# Designing a nanobody against a glutaredoxin family protein

The target is a glutaredoxin family protein from Exiguobacterium.

Target sequence: MKITVYTSENCTFCKLQKEFMLEKGLNYTNVNIYESKEKFDAFKSEDGIGTPLTIVEKDNGEKVKIHGFNLLEIEKQLQLSDNN

Starting nanobody, numbered sequentially along the chain: EVQLQASGGGLVQAGGSLRLSCAASGRTFGLVLRAWFRQAPGKEREFVTAIFSNGKFTSYTDSVKGRFTISRDNAKNTVYLEMNSLKPEDTAVYYCATMQGGFDGRYYRPEEYEYWGQGTQVTVSS

All structures and binding outcomes described here are computed predictions, not measurements.

## Around target T12 and F13

Q: With Y107W, does the binder become more or less sticky toward the target?

A: It is predicted to become much stickier. In the binder's CDR3 loop, Y107 rests against target F13, whereas W107 reaches both T12 and F13. Binder D104 also gains a hydrogen bond to the backbone of target F13. The larger ring of tryptophan probably covers more of this helical surface. This mutant becomes the working design.

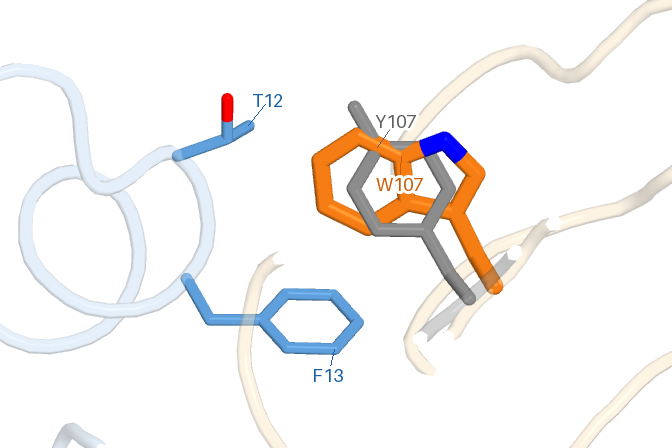
Y107W beside target T12 and F13, with the old side chain in gray, the new one in orange and target residues in blue. Dashes in these pictures mark polar contacts in a single prediction; only those that persist from model to model count as bonds in the text.

Q: For binding to the target, is F52R+R106E an upgrade or a downgrade?

A: A large predicted downgrade, so the working design stays. Binder F52 in CDR2 lies against target T12, F13 and L16, and binder R106 in CDR3 hydrogen-bonds to the backbone of target I49. The mutant cannot be placed reliably, leaving its contacts unknown. Either substitution could be responsible: arginine brings charge to a largely nonpolar patch, and glutamate cannot donate a hydrogen bond as arginine does.

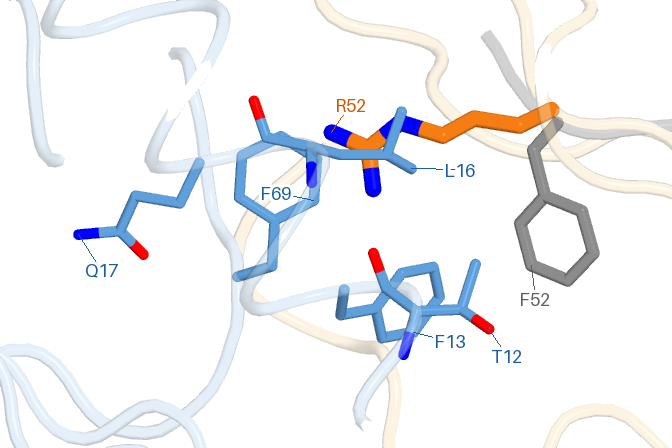
F52R laid onto the earlier design's pose, near target T12, F13 and L16.

## CDR3 along the target's G68–N70 loop

Q: I'm deciding whether to order G30A+G101S+G102T+F103V. Does it bind better or worse than the working design?

A: Far worse in the prediction, and it is set aside. Binder G30 and G101 only graze the target. Binder G102, however, makes a backbone-to-backbone hydrogen bond with target F69, and binder F103 lies across target I49, G50, H67 and G68. No dependable pose emerges for the mutant. Threonine may crowd the backbone pairing, and valine may be too short to replace the ring, but their effects cannot be separated.

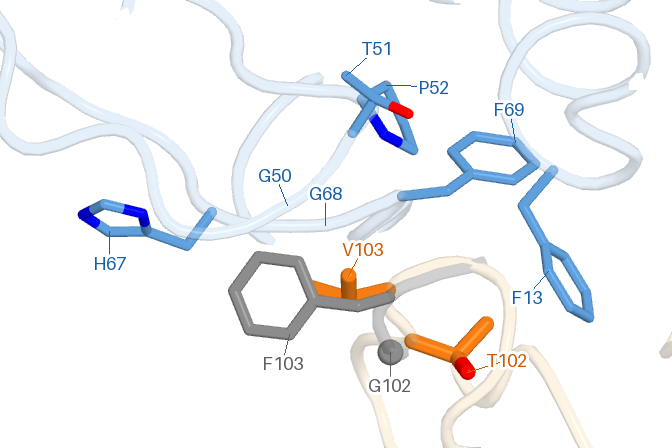
F103V and G102T near target G50, H67, G68 and F69.

Q: Could you assess whether Q100T+G101A makes a better or a worse binder?

A: A much better binder, as modelled. Binder position 100 only brushes the target with either residue, while A101 settles against target N70, which glycine scarcely reached. The added methyl group may fill a gap or steady CDR3, though Q100T could also contribute. The gain comes even though binder D104 loses its hydrogen bond to the target F13 backbone. Both substitutions join Y107W in the working design.

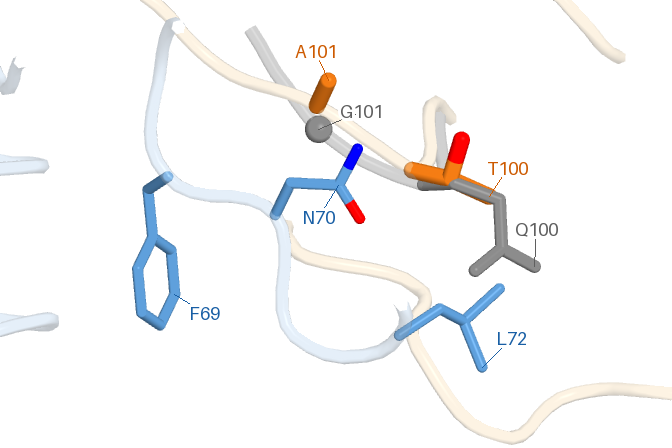
Q100T and G101A beside target F69, N70 and L72.

## CDR2 near target E19, and the middle of CDR3

Q: Is G30S+N54Y an upgrade over the working design?

A: No, it is a steep predicted downgrade and is not kept. Binder G30 in CDR1 skims target L71 and L72, while binder N54 in CDR2 touches target L16 and hydrogen-bonds to E19. The mutant has no trustworthy placement. Tyrosine may be too bulky for the asparagine's site, or serine may disturb a backbone shape that glycine allows.

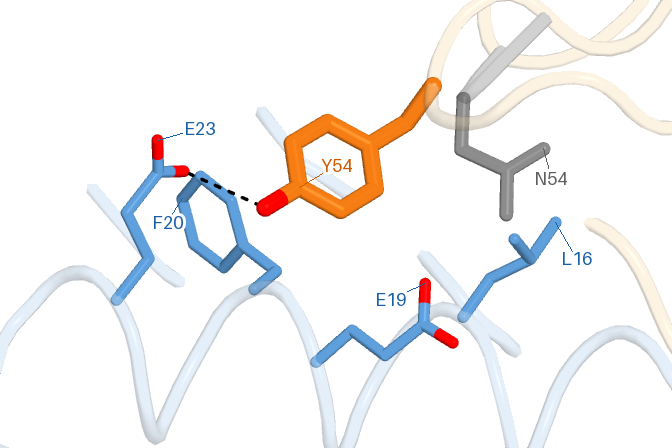
N54Y near target L16, E19, F20 and E23.

Q: With F57M+G102L+F103H+D104Y, does the binder become more or less sticky?

A: Much less sticky, by prediction, so the working design stands. Binder F57 normally leans on target T12, K15 and L16, and binder G102 and F103 engage the target's H67–F69 stretch. Binder D104 sits against target C11, hydrogen-bonds to S8 and pairs backbones with T51. The mutant alters all these sites and yields no reliable pose, so no single substitution can be blamed.

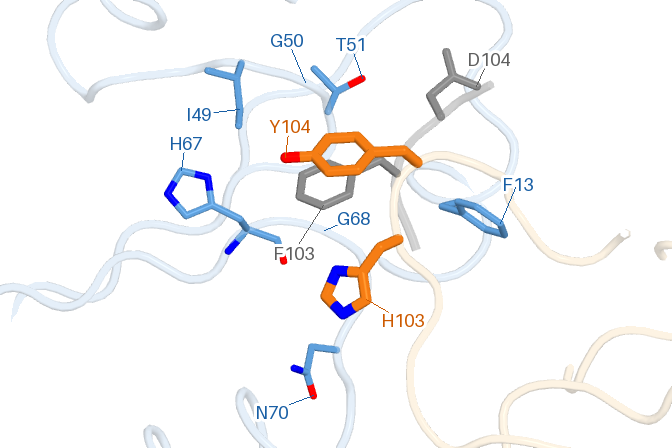
F103H and D104Y near target I49, G50, T51, H67 and G68.

Q: For binding, is F57Y an upgrade or a downgrade?

A: Neither; the prediction is a sideways move. Binder Y57 keeps the contacts with target T12, K15 and L16, and it also touches and hydrogen-bonds to E19. That bond may only repay the cost of taking water away from the hydroxyl and carboxylate. The working design keeps F57.

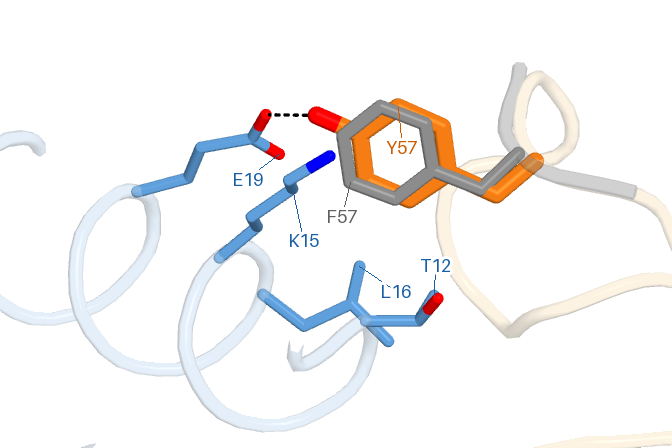
F57Y beside target T12, K15, L16 and E19.

Q: Suppose I order A101N. Does it bind better or worse than the working design?

A: Neither; computed binding is about the same. Binder N101 retains alanine's contact with target N70 and adds hydrogen bonds to the backbone of target H67 and F69. An amide suits exposed backbone, but here too the new bonds may simply replace bonds to water. The working design keeps A101.

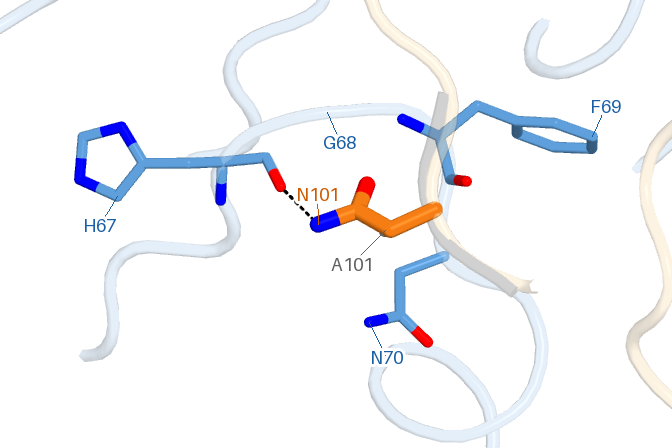
A101N beside target H67, G68, F69 and N70.

Q: Would you assess whether N54D+A101R makes a better or a worse binder?

A: Neither; it is expected to stay comparable, and it is not adopted. Binder D54 still touches target L16, but the hydrogen bond to target E19 gives way to neighbouring negative charges. Binder R101 extends beyond target N70 to H67 and G68, while binder W107 loses contact with target T12. Gains and losses may cancel, or each may be small.

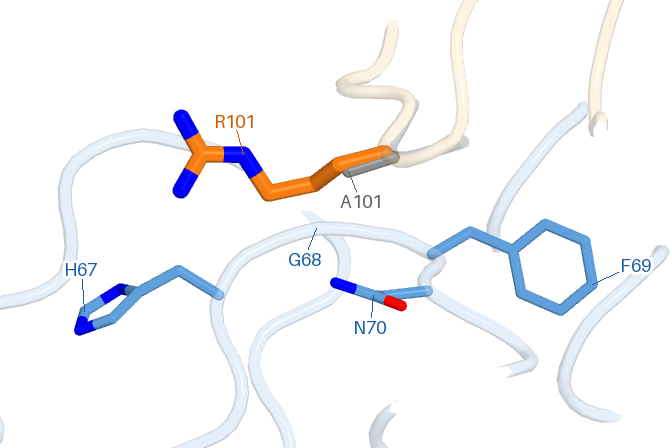
A101R beside target H67, G68, F69 and N70.

## Around binder F103 and D104

Q: Is V32L+N54I+A101G+F103G an upgrade over the working design?

A: No, it is modelled as a major downgrade and is dropped. Binder V32 in CDR1 nestles against target F13 and F69, where leucine needs more room. Isoleucine cannot reproduce binder N54's hydrogen bond to target E19, and the glycines remove the side chains that meet the target around G68 and N70. With no credible pose for the mutant, all remain possible causes.

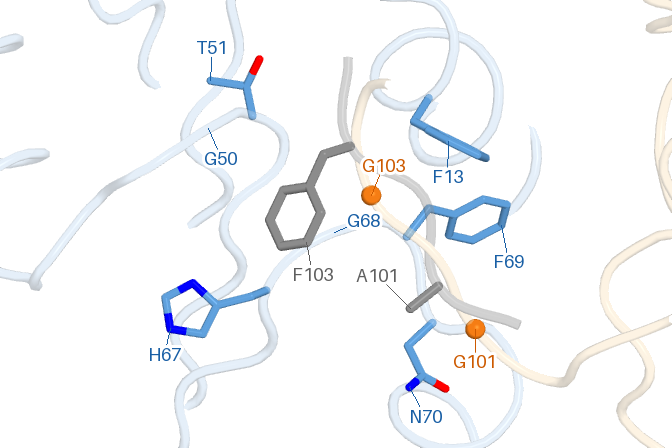
F103G and A101G near target G50, H67, G68 and N70.

Q: With just A101G+F103G, does the binder become more or less sticky?

A: Far less sticky in the prediction, so this pair is also left behind. Even with binder V32 and N54 intact, no reliable pose appears. Earlier designs sit on the target with glycine at 101, which suggests that the larger loss is the F103 ring, normally spread over target I49, G50, H67 and G68. The target's glycines leave backbone accessible to a flat aromatic side chain.

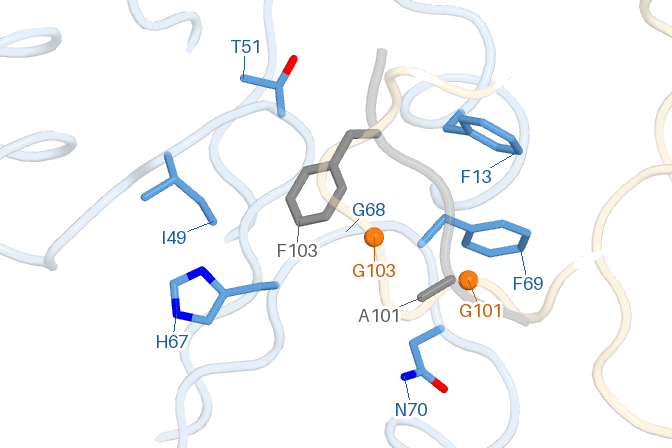
F103G and A101G laid onto the earlier design's pose, near target I49, H67, G68 and N70.

Q: For binding, is F52Y+D104Y an upgrade or a downgrade?

A: A severe computed downgrade, leaving the working design unchanged. The mutant's position on the target is uncertain. F52Y adds a hydroxyl to the ring facing target T12, F13 and L16, while D104Y puts a large ring where a small acid hydrogen-bonds to target S8. Both mutants containing D104Y fare badly, which casts suspicion on it without isolating it.

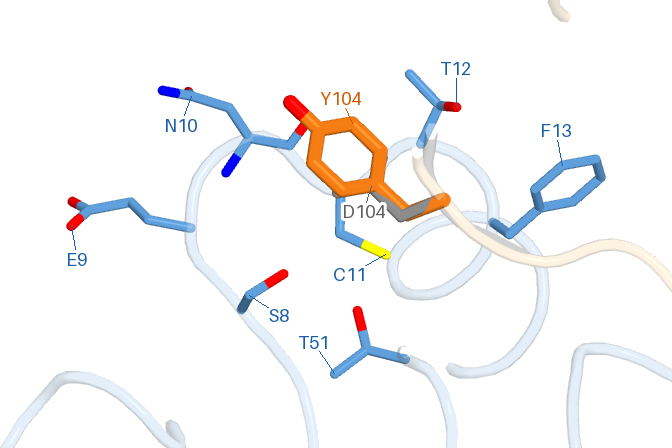
D104Y near target S8, C11, T12, F13 and T51.

Q: I'm considering ordering F29L+L31R+F52E+F103G. Does it bind better or worse than the working design?

A: Worse; predicted binding drops sharply, and nothing is carried forward. In CDR1, binder F29 touches target L72 and E75, while binder L31 has no lasting contact. The mutant gives no dependable pose to inspect. Plausible causes include losing the F103 ring again and placing a charge at binder position 52, next to the nonpolar target F13 and L16.

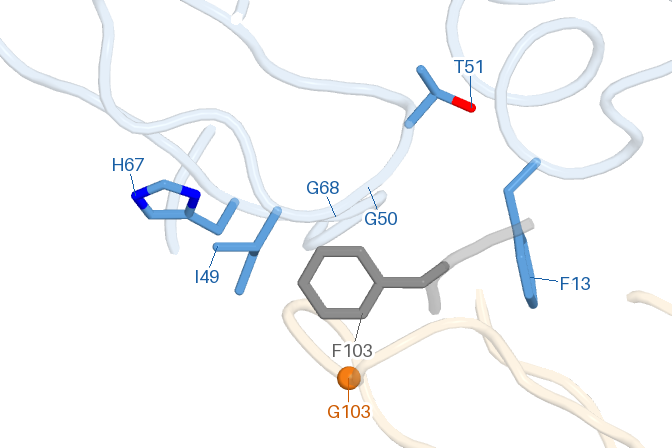
F103G laid onto the earlier design's pose, near target I49, G50, H67 and G68.

## The target's T12–E19 and H67–E75 stretches

Q: Could you assess whether F57Y+A101N+W107Y+E112D makes a better or a worse binder?

A: A better binder, by prediction, and it becomes the working design. Binder Y57 adds a hydrogen bond to target E19. Binder N101 bonds to the backbone of target H67 and F69 and lies against G68 as well as N70, and binder F29 gains contact with target L71. The restored Y107 only grazes target F13, giving up tryptophan's closer fit, and binder position 112 makes no steady contact before or after.

F57Y and A101N are each about neutral alone, and W107Y reverses an earlier large gain. The substitutions may depend on one another, but the contacts do not fully explain the result.

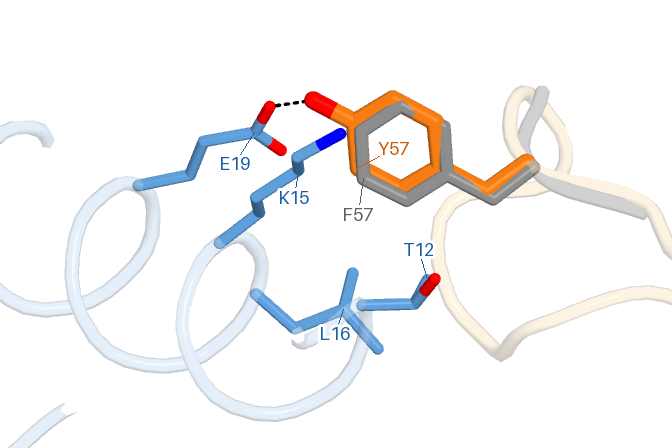
F57Y beside target T12, K15, L16 and E19.

Q: Is N101G an upgrade over the working design?

A: No, it is a predicted downgrade, so N101 stays. Glycine loses the hydrogen bonds to the backbone of target H67 and F69 and the close fit against G68 and N70, keeping only a faint touch on F69 and N70. This single substitution suggests that a side chain at binder position 101 helps, through contact or by making the loop less flexible.

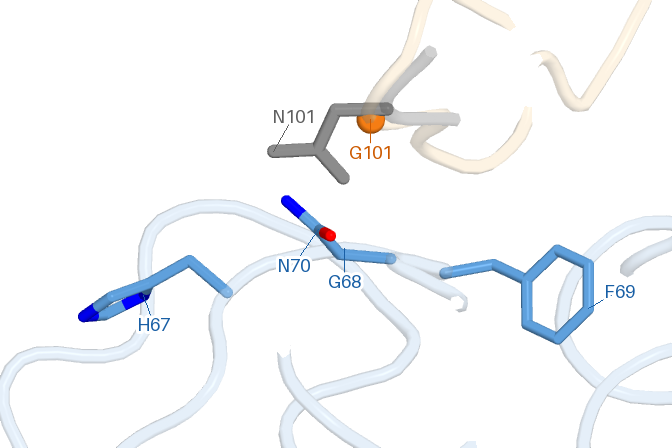
N101G beside target H67, G68, F69 and N70.

Q: With F29M, does the binder become more or less sticky?

A: Neither; it is predicted to be about equally sticky. Binder F29 lies against target L71, L72 and E75, whereas M29 merely brushes L72. Losing these contacts costs little, which suggests that this patch contributes only modestly. The working design keeps F29.

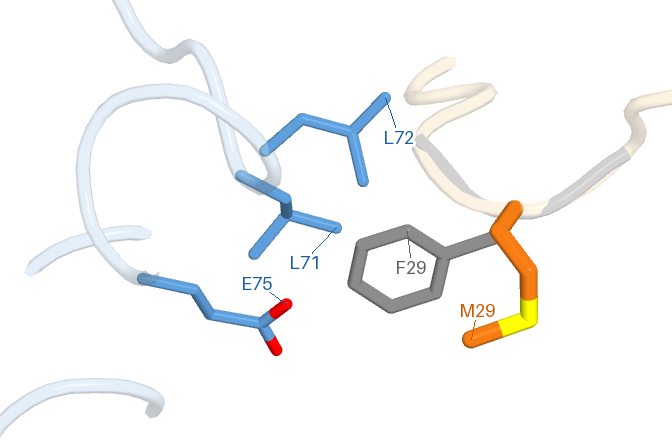
F29M beside target L71, L72 and E75.

## The whole interface

The best design overall carries F57Y+Q100T+G101N+E112D relative to the start, with position 107 back to tyrosine. It is predicted to bind far better than the starting nanobody, and its interface is modelled with confidence.

Final sequence: EVQLQASGGGLVQAGGSLRLSCAASGRTFGLVLRAWFRQAPGKEREFVTAIFSNGKYTSYTDSVKGRFTISRDNAKNTVYLEMNSLKPEDTAVYYCATMTNGFDGRYYRPEDYEYWGQGTQVTVSS

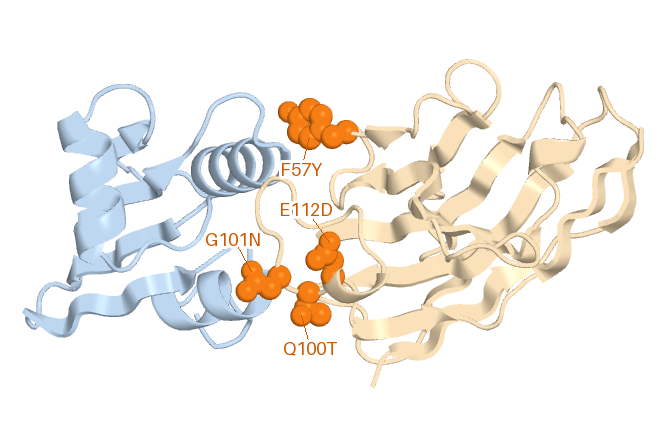
The final complex, with the target in pale blue, the binder in pale orange and side chains that differ from the start as orange spheres.

The predictions favor a CDR3 that engages the target's backbone. Binder N101 and G102 bond to the target's H67–F69 stretch, R106 to target I49, and the small, acidic D104 to target S8 and T51, while F103 supplies a flat ring over target G50 and G68. At binder position 101, asparagine outperforms glycine, and alanine and arginine also appear acceptable.

Along the target's T12–E19 helix, the predictions favor nonpolar binder side chains around target F13 and L16, supplied by V32, L33 and F52. Target E19 takes polar partners, with hydrogen bonds from binder N54 and Y57 and a salt bridge from K56. Tryptophan at binder position 107 helps greatly in the starting design but is not required in the final one, and position 29 accepts phenylalanine or methionine.

The predictions disfavor mutants that replace binder F103, enlarge G102, put bulky side chains at 54 or 104, or bring charge to 52. These substitutions appear only in combination with others, so the case against each one is an inference.